Redesigning a nanobody against a hydantoinase A/oxoprolinase domain protein

An aspartate sits on a strand of our target, its acidic side chain right next to a phenylalanine ring. Around it lie more strands, several loops and a bit of helix, which together make up our site on a hydantoinase A/oxoprolinase domain-containing protein from Entotheonella. Every structure and every verdict on binding here comes from computation, with no experiment behind it.

The target sequence: MPKIGPPTVTGGLRLDDAVVRTGRCLFRVGGALESFDTPFYAREKLPLEQPINGPAIILQTDTTTVVPPACRCTAHTDGNLIITLES

The starting nanobody, our first running best: QVQLQESGGGTVQPGGSLKLSCSAAPERTVYIAAMGWFRQAPGQEREFVAGISRFEGETYYADSVKGRFTISRDNAMNAVYLQMNSVKAEDTAVYYCAAAVNLYRVRAEEDYDYWGQGTQVTVSS

Predicted structure:
């Protein structure tokens, strides 16, 4: 039974420890759908304030965030997930 | 972001065996989706030898090594191994370990993001 209060953001040390499972996911590359062996991460175990590479699926209780190939995702201490293009 | 270190190269007689090892030292924010071995003989293009995916550990081999070489991986150590059996003179090459953060085309060298410095295997009588 969750209580409403200030957001509490947890994180992990290593990205490998955040992997729940892997699966084959389709992503669009150059106009075509391509299959990628894709890690599925637990949001609460992601390293904080450090970009991670897509493709990835980030799992939360009621939310799933999709990080495409050629994108990065940063899990911030304020609870936000920010997705950016790789430069 | 990922440092790869090969070991186990050396000289082996035709028909003999040799085991190559590659350790990966990824930075803590890096996920390795696949690892593979490539080789390059003098005057030749680098060619795919074997690869292994993280998903279910699927293995892939060049036709020239099928039945003779076996790739394996130790996920706890981020390491990959290549058991080379029944070696032939044409197996003489520098063998490179490679790692990919995306598994799209396991046989395509351009899809591998990180490379080791290589280890020499020489098959001679």
């Amino acid at each position: 039974m969750p209580k409403i209060g200030p957001p509490t953001v947890t994180g992990g040390l290593r990205l490998d420890d955040a992997v729940v499972r892997t699966g084959r996911c389709l992503f669009r590359v150059g106009g075509a759908l391509e299959s990628f062996d894709t890690p599925f991460y637990a949001r609460e175990k992601l390293p904080l304030e450090q970009p991670i590479n897509g493709p990835a699926i980030i799992l939360q209780t009621d939310t799933t965030t999709v990080v495409p190939p050629a994108c990065r995702c940063t899990a911030h201490t304020d609870g936000n997930l920010i997705i950016t293009l790789e430069s | 972001q990922v440092q790869l270190q090969e070991s186990g190269g050396g000289t082996v007689q035709p028909g003999g065996s040799l085991k190559l090892s590659c350790s990966a030292a990824p930075e803590r924010t890096v996920y390795i989706a696949a690892m593979g071995w490539f080789r390059q003989a003098p005057g030749q293009e680098r060619e795919f030898v074997a690869g292994i995916s993280r998903f279910e550990g699927e293995t892939y081999y060049a036709d020239s090594v099928k039945g003779r070489f076996t790739i394996s991986r130790d996920n706890a150590m981020n390491a990959v191994y290549l058991q080379m059996n029944s070696v032939k003179a044409e197996d003489t090459a520098v063998y490179y370990c490679a790692a990919a953060v995306n598994l799209y085309r396991v046989r395509a060298e351009e899809d591998y993001d990180y490379w080791g410095q290589g280890t020499q295997v020489t098959v001679s009588s």

Numbering runs sequentially along each chain, without an antibody scheme. At the start, the binder's CDR1 loop lies against the target from Leu13 to Leu15 and at Val19, Pro39, Pro47 and Gln50. CDR2 touches the target's Thr22 and Asp37 and forms salt bridges with its Asp16 and Arg24, while CDR3 meets its Glu34, Phe36, Asp37 and Pro55. All replacements are in the binder.

1. Is Tyr31His good or bad for predicted binding? Bad, by a wide margin. Tyr31, in CDR1, rests against the target's Val19 and Pro39, and with histidine there the binder finds no reliable placement. A smaller, more polar ring is probably a poorer cover for these nonpolar side chains.

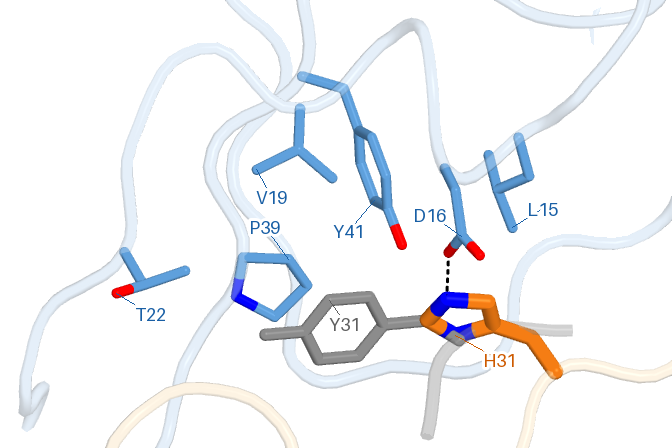
Tyr31His near the target's Leu15, Val19 and Pro39, with the old side chain in gray, the new one in orange and target residues in blue. In every panel, a dashed line is a polar contact in that particular model; only those that persist from model to model count as bonds in the text.

2. Where does the variant with Thr29Tyr and Tyr104Arg stand against the running best in predicted binding? About level, so neither replacement is kept. In CDR1, Thr29 touches the target's Pro47 and Gln50; tyrosine retains only Gln50, while nearby Tyr31 gains the target's Leu15. In CDR3, arginine lies against the target's Glu34 and Phe36 just as Tyr104 does. The effects may be small, or they may cancel.

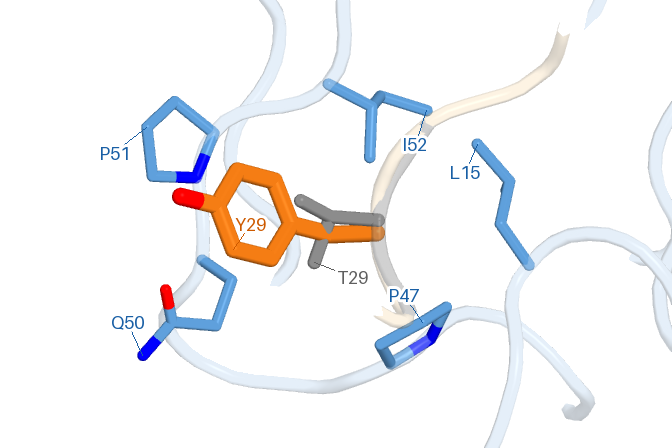
Thr29Tyr beside the target's Pro47, Gln50 and Pro51.

3. With Asn102His and Tyr104Arg, would we expect the binder to hold on more firmly? No, about as firmly as before, and the running best stays. In CDR3, His102 keeps the asparagine's contact with the target's Pro55, gives up Phe36 and hydrogen bonds to the backbone of Gly54. Arg104 stays against the target's Phe36 and now forms a salt bridge with Glu34. New polar bonds need not bring a net gain, perhaps because those groups must give up water to form them.

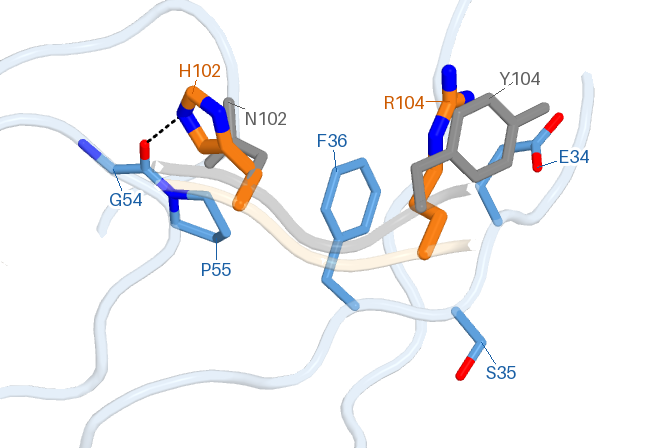
Asn102His and Tyr104Arg with the target's Glu34, Phe36, Gly54 and Pro55.

4. What happens to predicted binding with Thr29Tyr and Ala33Ile? It goes up sharply, and this becomes the running best. Tyr29 again keeps the target's Gln50 and lets go of Pro47. Ala33, in CDR1, has no lasting contact, whereas the longer isoleucine reaches the target's Asp37. The binder's Ser53 gains a hydrogen bond to that same aspartate, and Tyr31 spreads onto the target's Leu15 and Asp16. In exchange, the binder's Arg54 loses its salt bridge to Asp16, and Phe55 leaves Thr22. A closer fit around Asp37 is a plausible explanation, but neither replacement is tested alone, so the credit belongs to the pair.

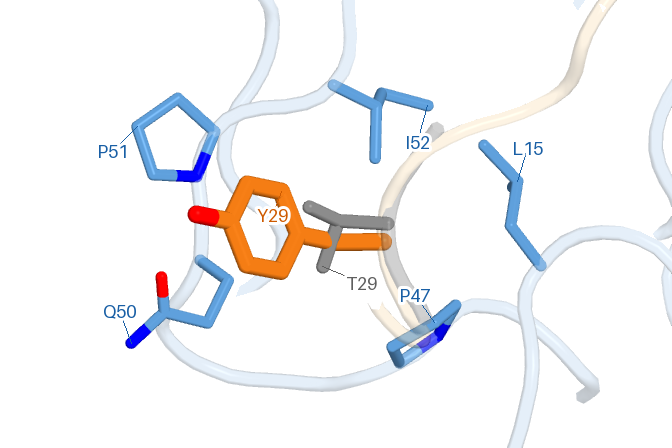
Thr29Tyr with the target's Leu15, Pro47 and Gln50.

5. How should we classify predicted binding after Leu103His: increased, decreased or unchanged? Greatly decreased, with no dependable model of the complex. Leu103, in CDR3, makes a backbone-to-backbone hydrogen bond with the target's Asp37. Histidine has the same backbone, so that bond alone cannot explain the loss; its polar ring may disturb how the loop sits against the strand.

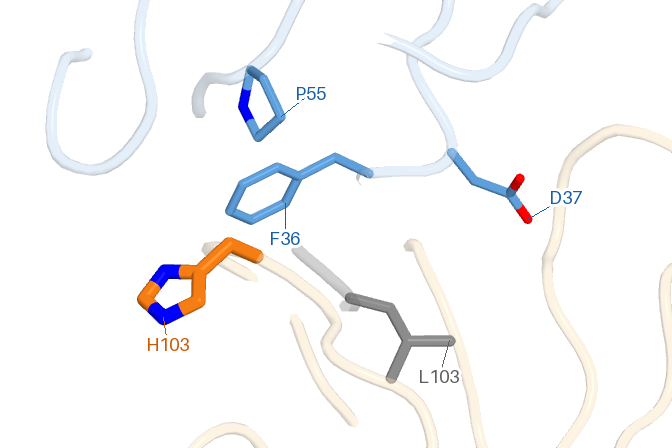
Leu103His beside the target's Phe36, Asp37 and Pro55.

6. Which direction does predicted binding move with Arg28Ser and Asn102Phe? Steeply downward, and the binder's position becomes uncertain. Arg28, in CDR1, lies along the target's Arg14 and bonds through its backbone to Leu15, while Asn102 touches the target's Phe36 and Pro55. Serine removes most of a long side chain and phenylalanine adds bulk, so either could be responsible.

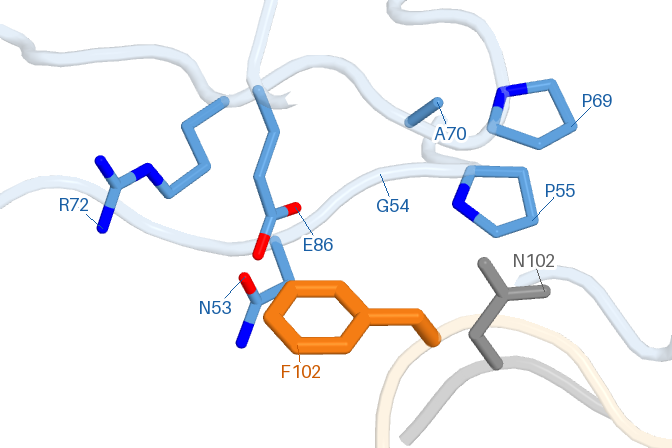
Asn102Phe, overlaid on the earlier design's pose, near the target's Asn53, Gly54 and Pro55.

7. Is Tyr31His good or bad for predicted binding in the present running best? Very bad, and again no trustworthy arrangement emerges. Tyr31 now spans the target's Leu15, Asp16, Val19 and Pro39. Histidine might seem a partner for the aspartate, but the patch is mostly nonpolar, which probably matters more.

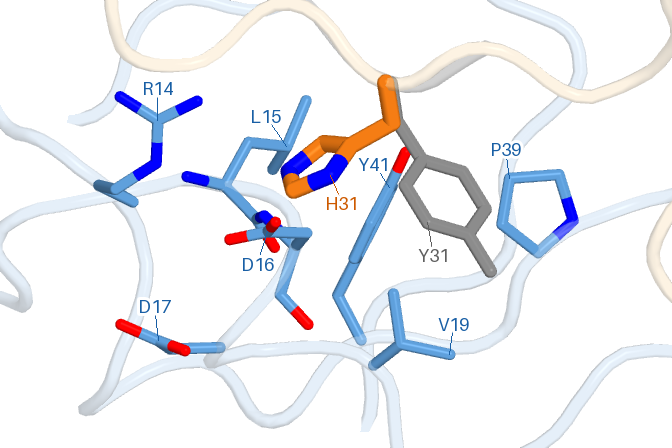
Tyr31His, overlaid on the earlier design's pose, among the target's Leu15, Asp16, Val19 and Pro39.

8. Where does Phe55Pro stand relative to the running best in predicted binding? Behind it. Phe55, in CDR2, covers the target's Gly23, Arg24 and Asp37, while proline reaches only Thr22. The target's Arg24 also loses its salt bridge with the binder's Glu58 and its hydrogen bond with Tyr60. The binder's Arg54 regains its bridge to Asp16, but that apparently cannot make up for losing the broad ring and the bonds around it.

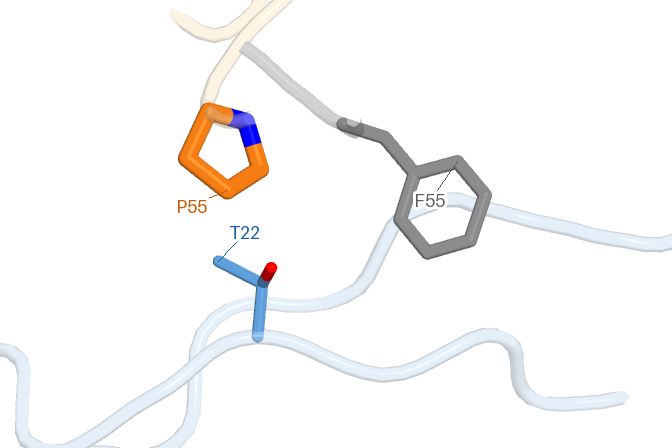
Phe55Pro beside the target's Thr22, with the old binder overlaid on the new pose.

9. Given Tyr29Trp, would the binder be expected to grip more firmly? No, far less firmly, and the model cannot settle on a placement. Tyr29 leans on the target's Gln50, in a loop. Tryptophan is aromatic too, but its double ring may be too wide here, and it lacks the hydroxyl.

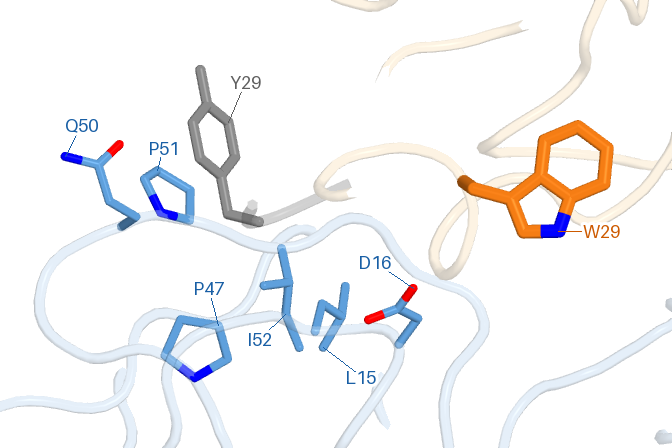
Tyr29Trp, overlaid on the earlier design's pose, near the target's Pro47, Gln50 and Ile52.

10. What happens to predicted binding with Arg28Tyr? It falls a long way, leaving no convincing complex. This time position 28 changes alone, so the loss belongs to it. Arginine's long, flexible chain can lie beside the target's Arg14 while its backbone bonds to Leu15, and a stiff ring may be unable to do both.

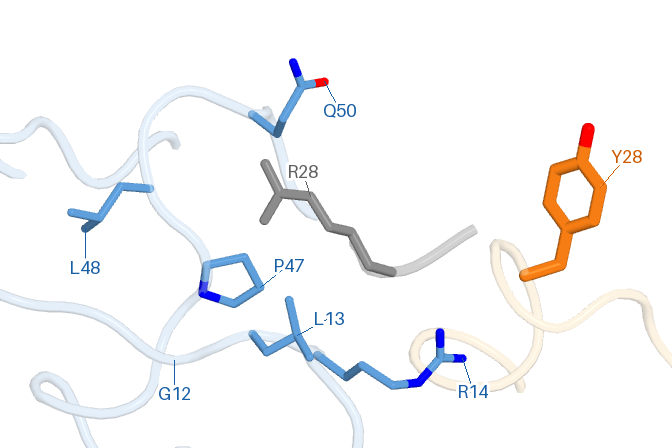
Arg28Tyr, overlaid on the earlier design's pose, near the target's Leu13, Arg14 and Pro47.

11. Should we class predicted binding with Tyr29Arg as increased, decreased or unchanged? Strongly decreased, with the binder no longer reliably placed. Arginine could in principle hydrogen bond to the target's Gln50, which the tyrosine touches. But the target's nearby prolines and leucines offer no countercharge, which may make this a poor home for it.

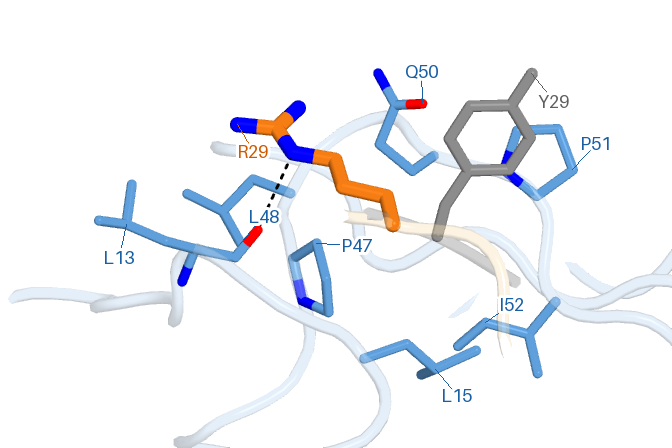
Tyr29Arg among the target's Leu15, Pro47, Leu48, Gln50 and Pro51.

12. Which way does predicted binding move with Tyr29Phe and Arg54Leu? Far downward, and no clear docking survives. Phenylalanine removes only the hydroxyl from the ring that meets the target's Gln50, and Arg54, in CDR2, only grazes the target's Thr22. These contacts do not explain so large a loss, and we cannot tell which replacement causes it.

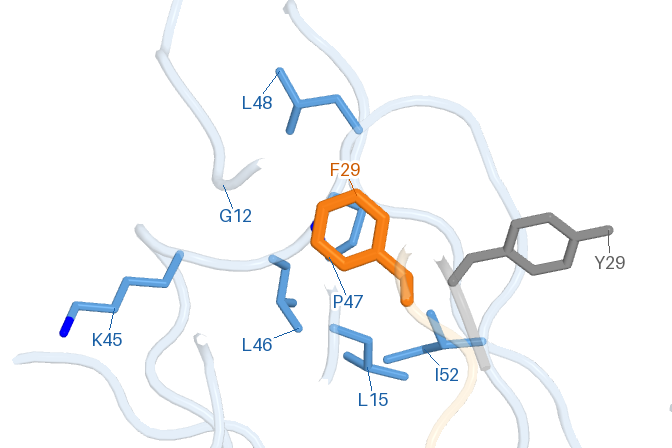
Tyr29Phe, overlaid on the earlier design's pose, near the target's Leu15, Pro47 and Ile52.

13. Are Arg28Ser and Val30Ile together good or bad for predicted binding? Very bad, with no credible placement. Val30, in CDR1, just brushes the target's Leu15, and isoleucine enlarges it a little. Serine removes the long chain that lies along the target's Arg14. Step 10 makes the loss of Arg28 the natural suspect, though Ile30 may contribute.

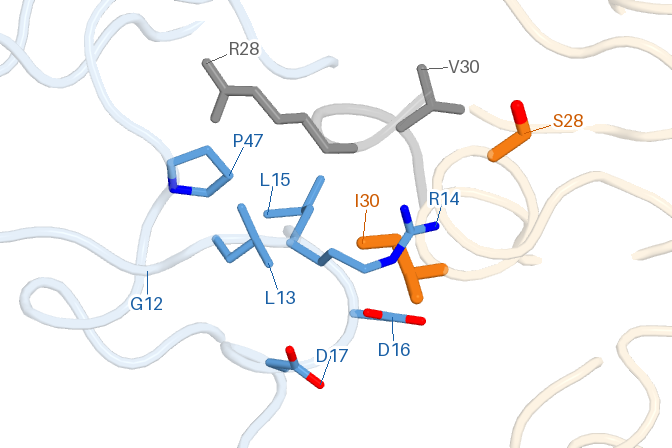
Arg28Ser and Val30Ile, overlaid on the earlier design's pose, near the target's Leu13, Arg14 and Leu15.

14. Where does Phe55Tyr stand against the running best in predicted binding? Ahead, and it becomes the running best. Tyrosine preserves the ring's contacts with the target's Gly23, Arg24 and Asp37 and adds Thr22. The extra hydroxyl probably extends the ring's reach in fairly polar surroundings, although no new hydrogen bond appears. Compare proline in step 8, which touches Thr22 but gives up the rest.

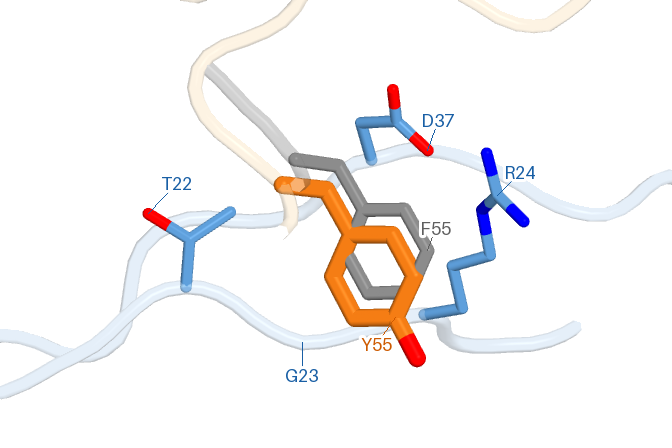
Phe55Tyr with the target's Thr22, Gly23, Arg24 and Asp37.

15. With both Tyr31His and Leu103His, would we expect a firmer hold? No, a far weaker one, and the complex cannot be modelled with assurance. Tyr31 covers the patch around the target's Val19 and Pro39, and Leu103 bonds to the backbone of its Asp37. Each histidine is damaging alone, and neither rescues the other.

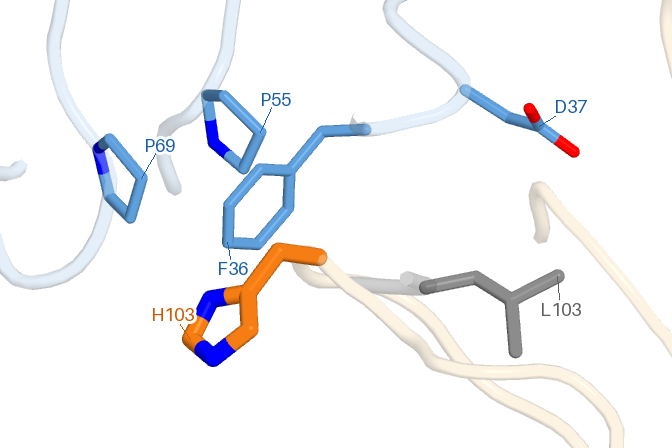
Leu103His, overlaid on the earlier design's pose, near the target's Phe36, Asp37 and Pro55.

16. What happens to predicted binding with Tyr29Asn and Tyr31Leu? It goes down. Locally things look healthy: Asn29 keeps the target's Gln50 and hydrogen bonds to the backbone of Pro51, Leu31 keeps the tyrosine's partners and adds the target's Tyr41, and the binder's Arg28 reaches Gln50. But in CDR2, Ser53 loses its bond to the target's Asp37, and both Tyr55 and Glu58 lose its Arg24. The smaller side chains may let the binder shift toward CDR1 at the expense of CDR2.

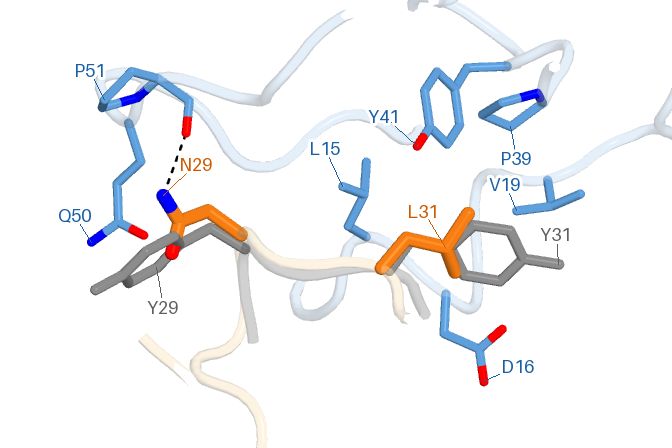
Tyr29Asn and Tyr31Leu with the target's Val19, Pro39, Tyr41, Gln50 and Pro51.

17. With Tyr104Arg alone, is predicted binding increased, decreased or unchanged? Decreased. Tyr104 touches the target's Val29, Glu34 and Phe36; arginine drops Val29 and makes no salt bridge, although the binder's Asn102 picks up Phe36. The ring seems to cover this strand surface better. In steps 2 and 3 the cost may have been masked by the accompanying replacement, or smaller because Tyr104 did not yet reach Val29.

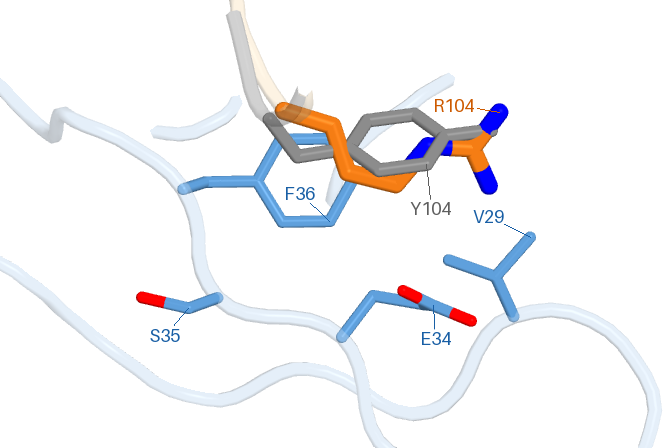
Tyr104Arg beside the target's Val29, Glu34 and Phe36.

18. Which direction does predicted binding move with Tyr31His, now that Tyr55 is in place? Sharply downward, once more without a reliable placement. Tyr31 still covers the target's Leu15, Asp16, Val19 and Pro39, and the gain in CDR2 apparently cannot compensate for a small polar ring on this patch.

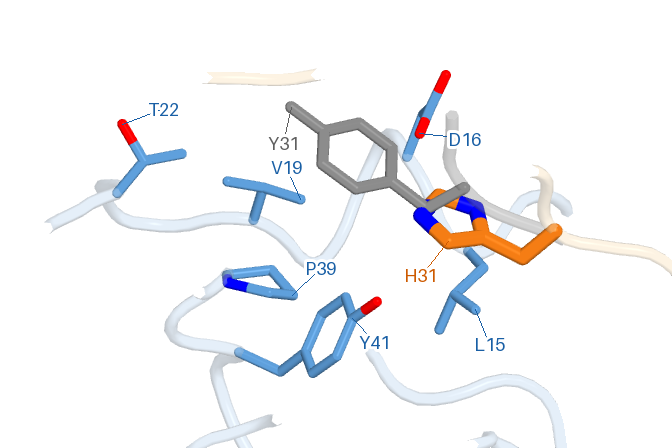
Tyr31His with the target's Leu15, Asp16, Val19 and Pro39.

The best design overall comes from step 14 and carries Thr29Tyr, Ala33Ile and Phe55Tyr. Its predicted binding is far better than that of the starting nanobody, though confidence in the modelled interface is only moderate.

The final sequence: QVQLQESGGGTVQPGGSLKLSCSAAPERYVYIIAMGWFRQAPGQEREFVAGISRYEGETYYADSVKGRFTISRDNAMNAVYLQMNSVKAEDTAVYYCAAAVNLYRVRAEEDYDYWGQGTQVTVSS

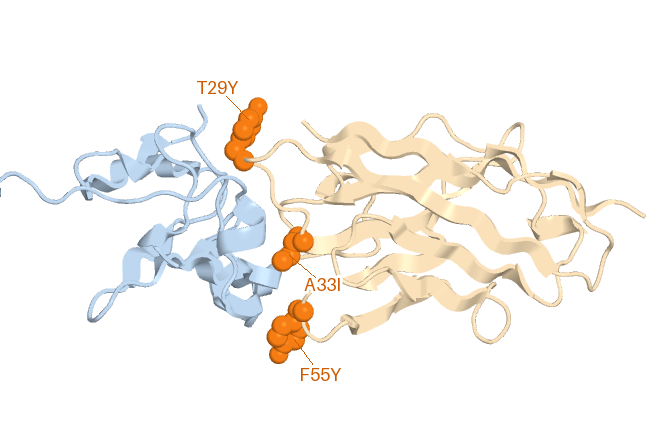
The final complex, with the target in pale blue, the binder in pale orange and the side chains that differ from the start as orange spheres.

So what does this target want? The predictions favor a binder that surrounds the target's Asp37, with Ile33 and Tyr55 against it, Ser53 hydrogen bonded to it and Leu103 paired with its backbone. At binder position 55 they favor an aromatic ring, tyrosine above phenylalanine, with Glu58 and Tyr60 holding the target's Arg24. In CDR1 they favor a long, flexible arginine at 28, along the target's Leu13 to Leu15, and tyrosine at 31, over Leu15, Val19 and Pro39. Tyrosine at 29 is favored in company with Ile33. In CDR3, tyrosine at 104 suits the target's Val29, Glu34 and Phe36.

The predictions argue against histidine at 31 or 103, tryptophan or arginine at 29, proline at 55, arginine at 104 and giving up Arg28. They also warn against judging a replacement by its nearest neighbors alone, since new contacts in one loop can come with losses around the target's Arg24 and Asp37.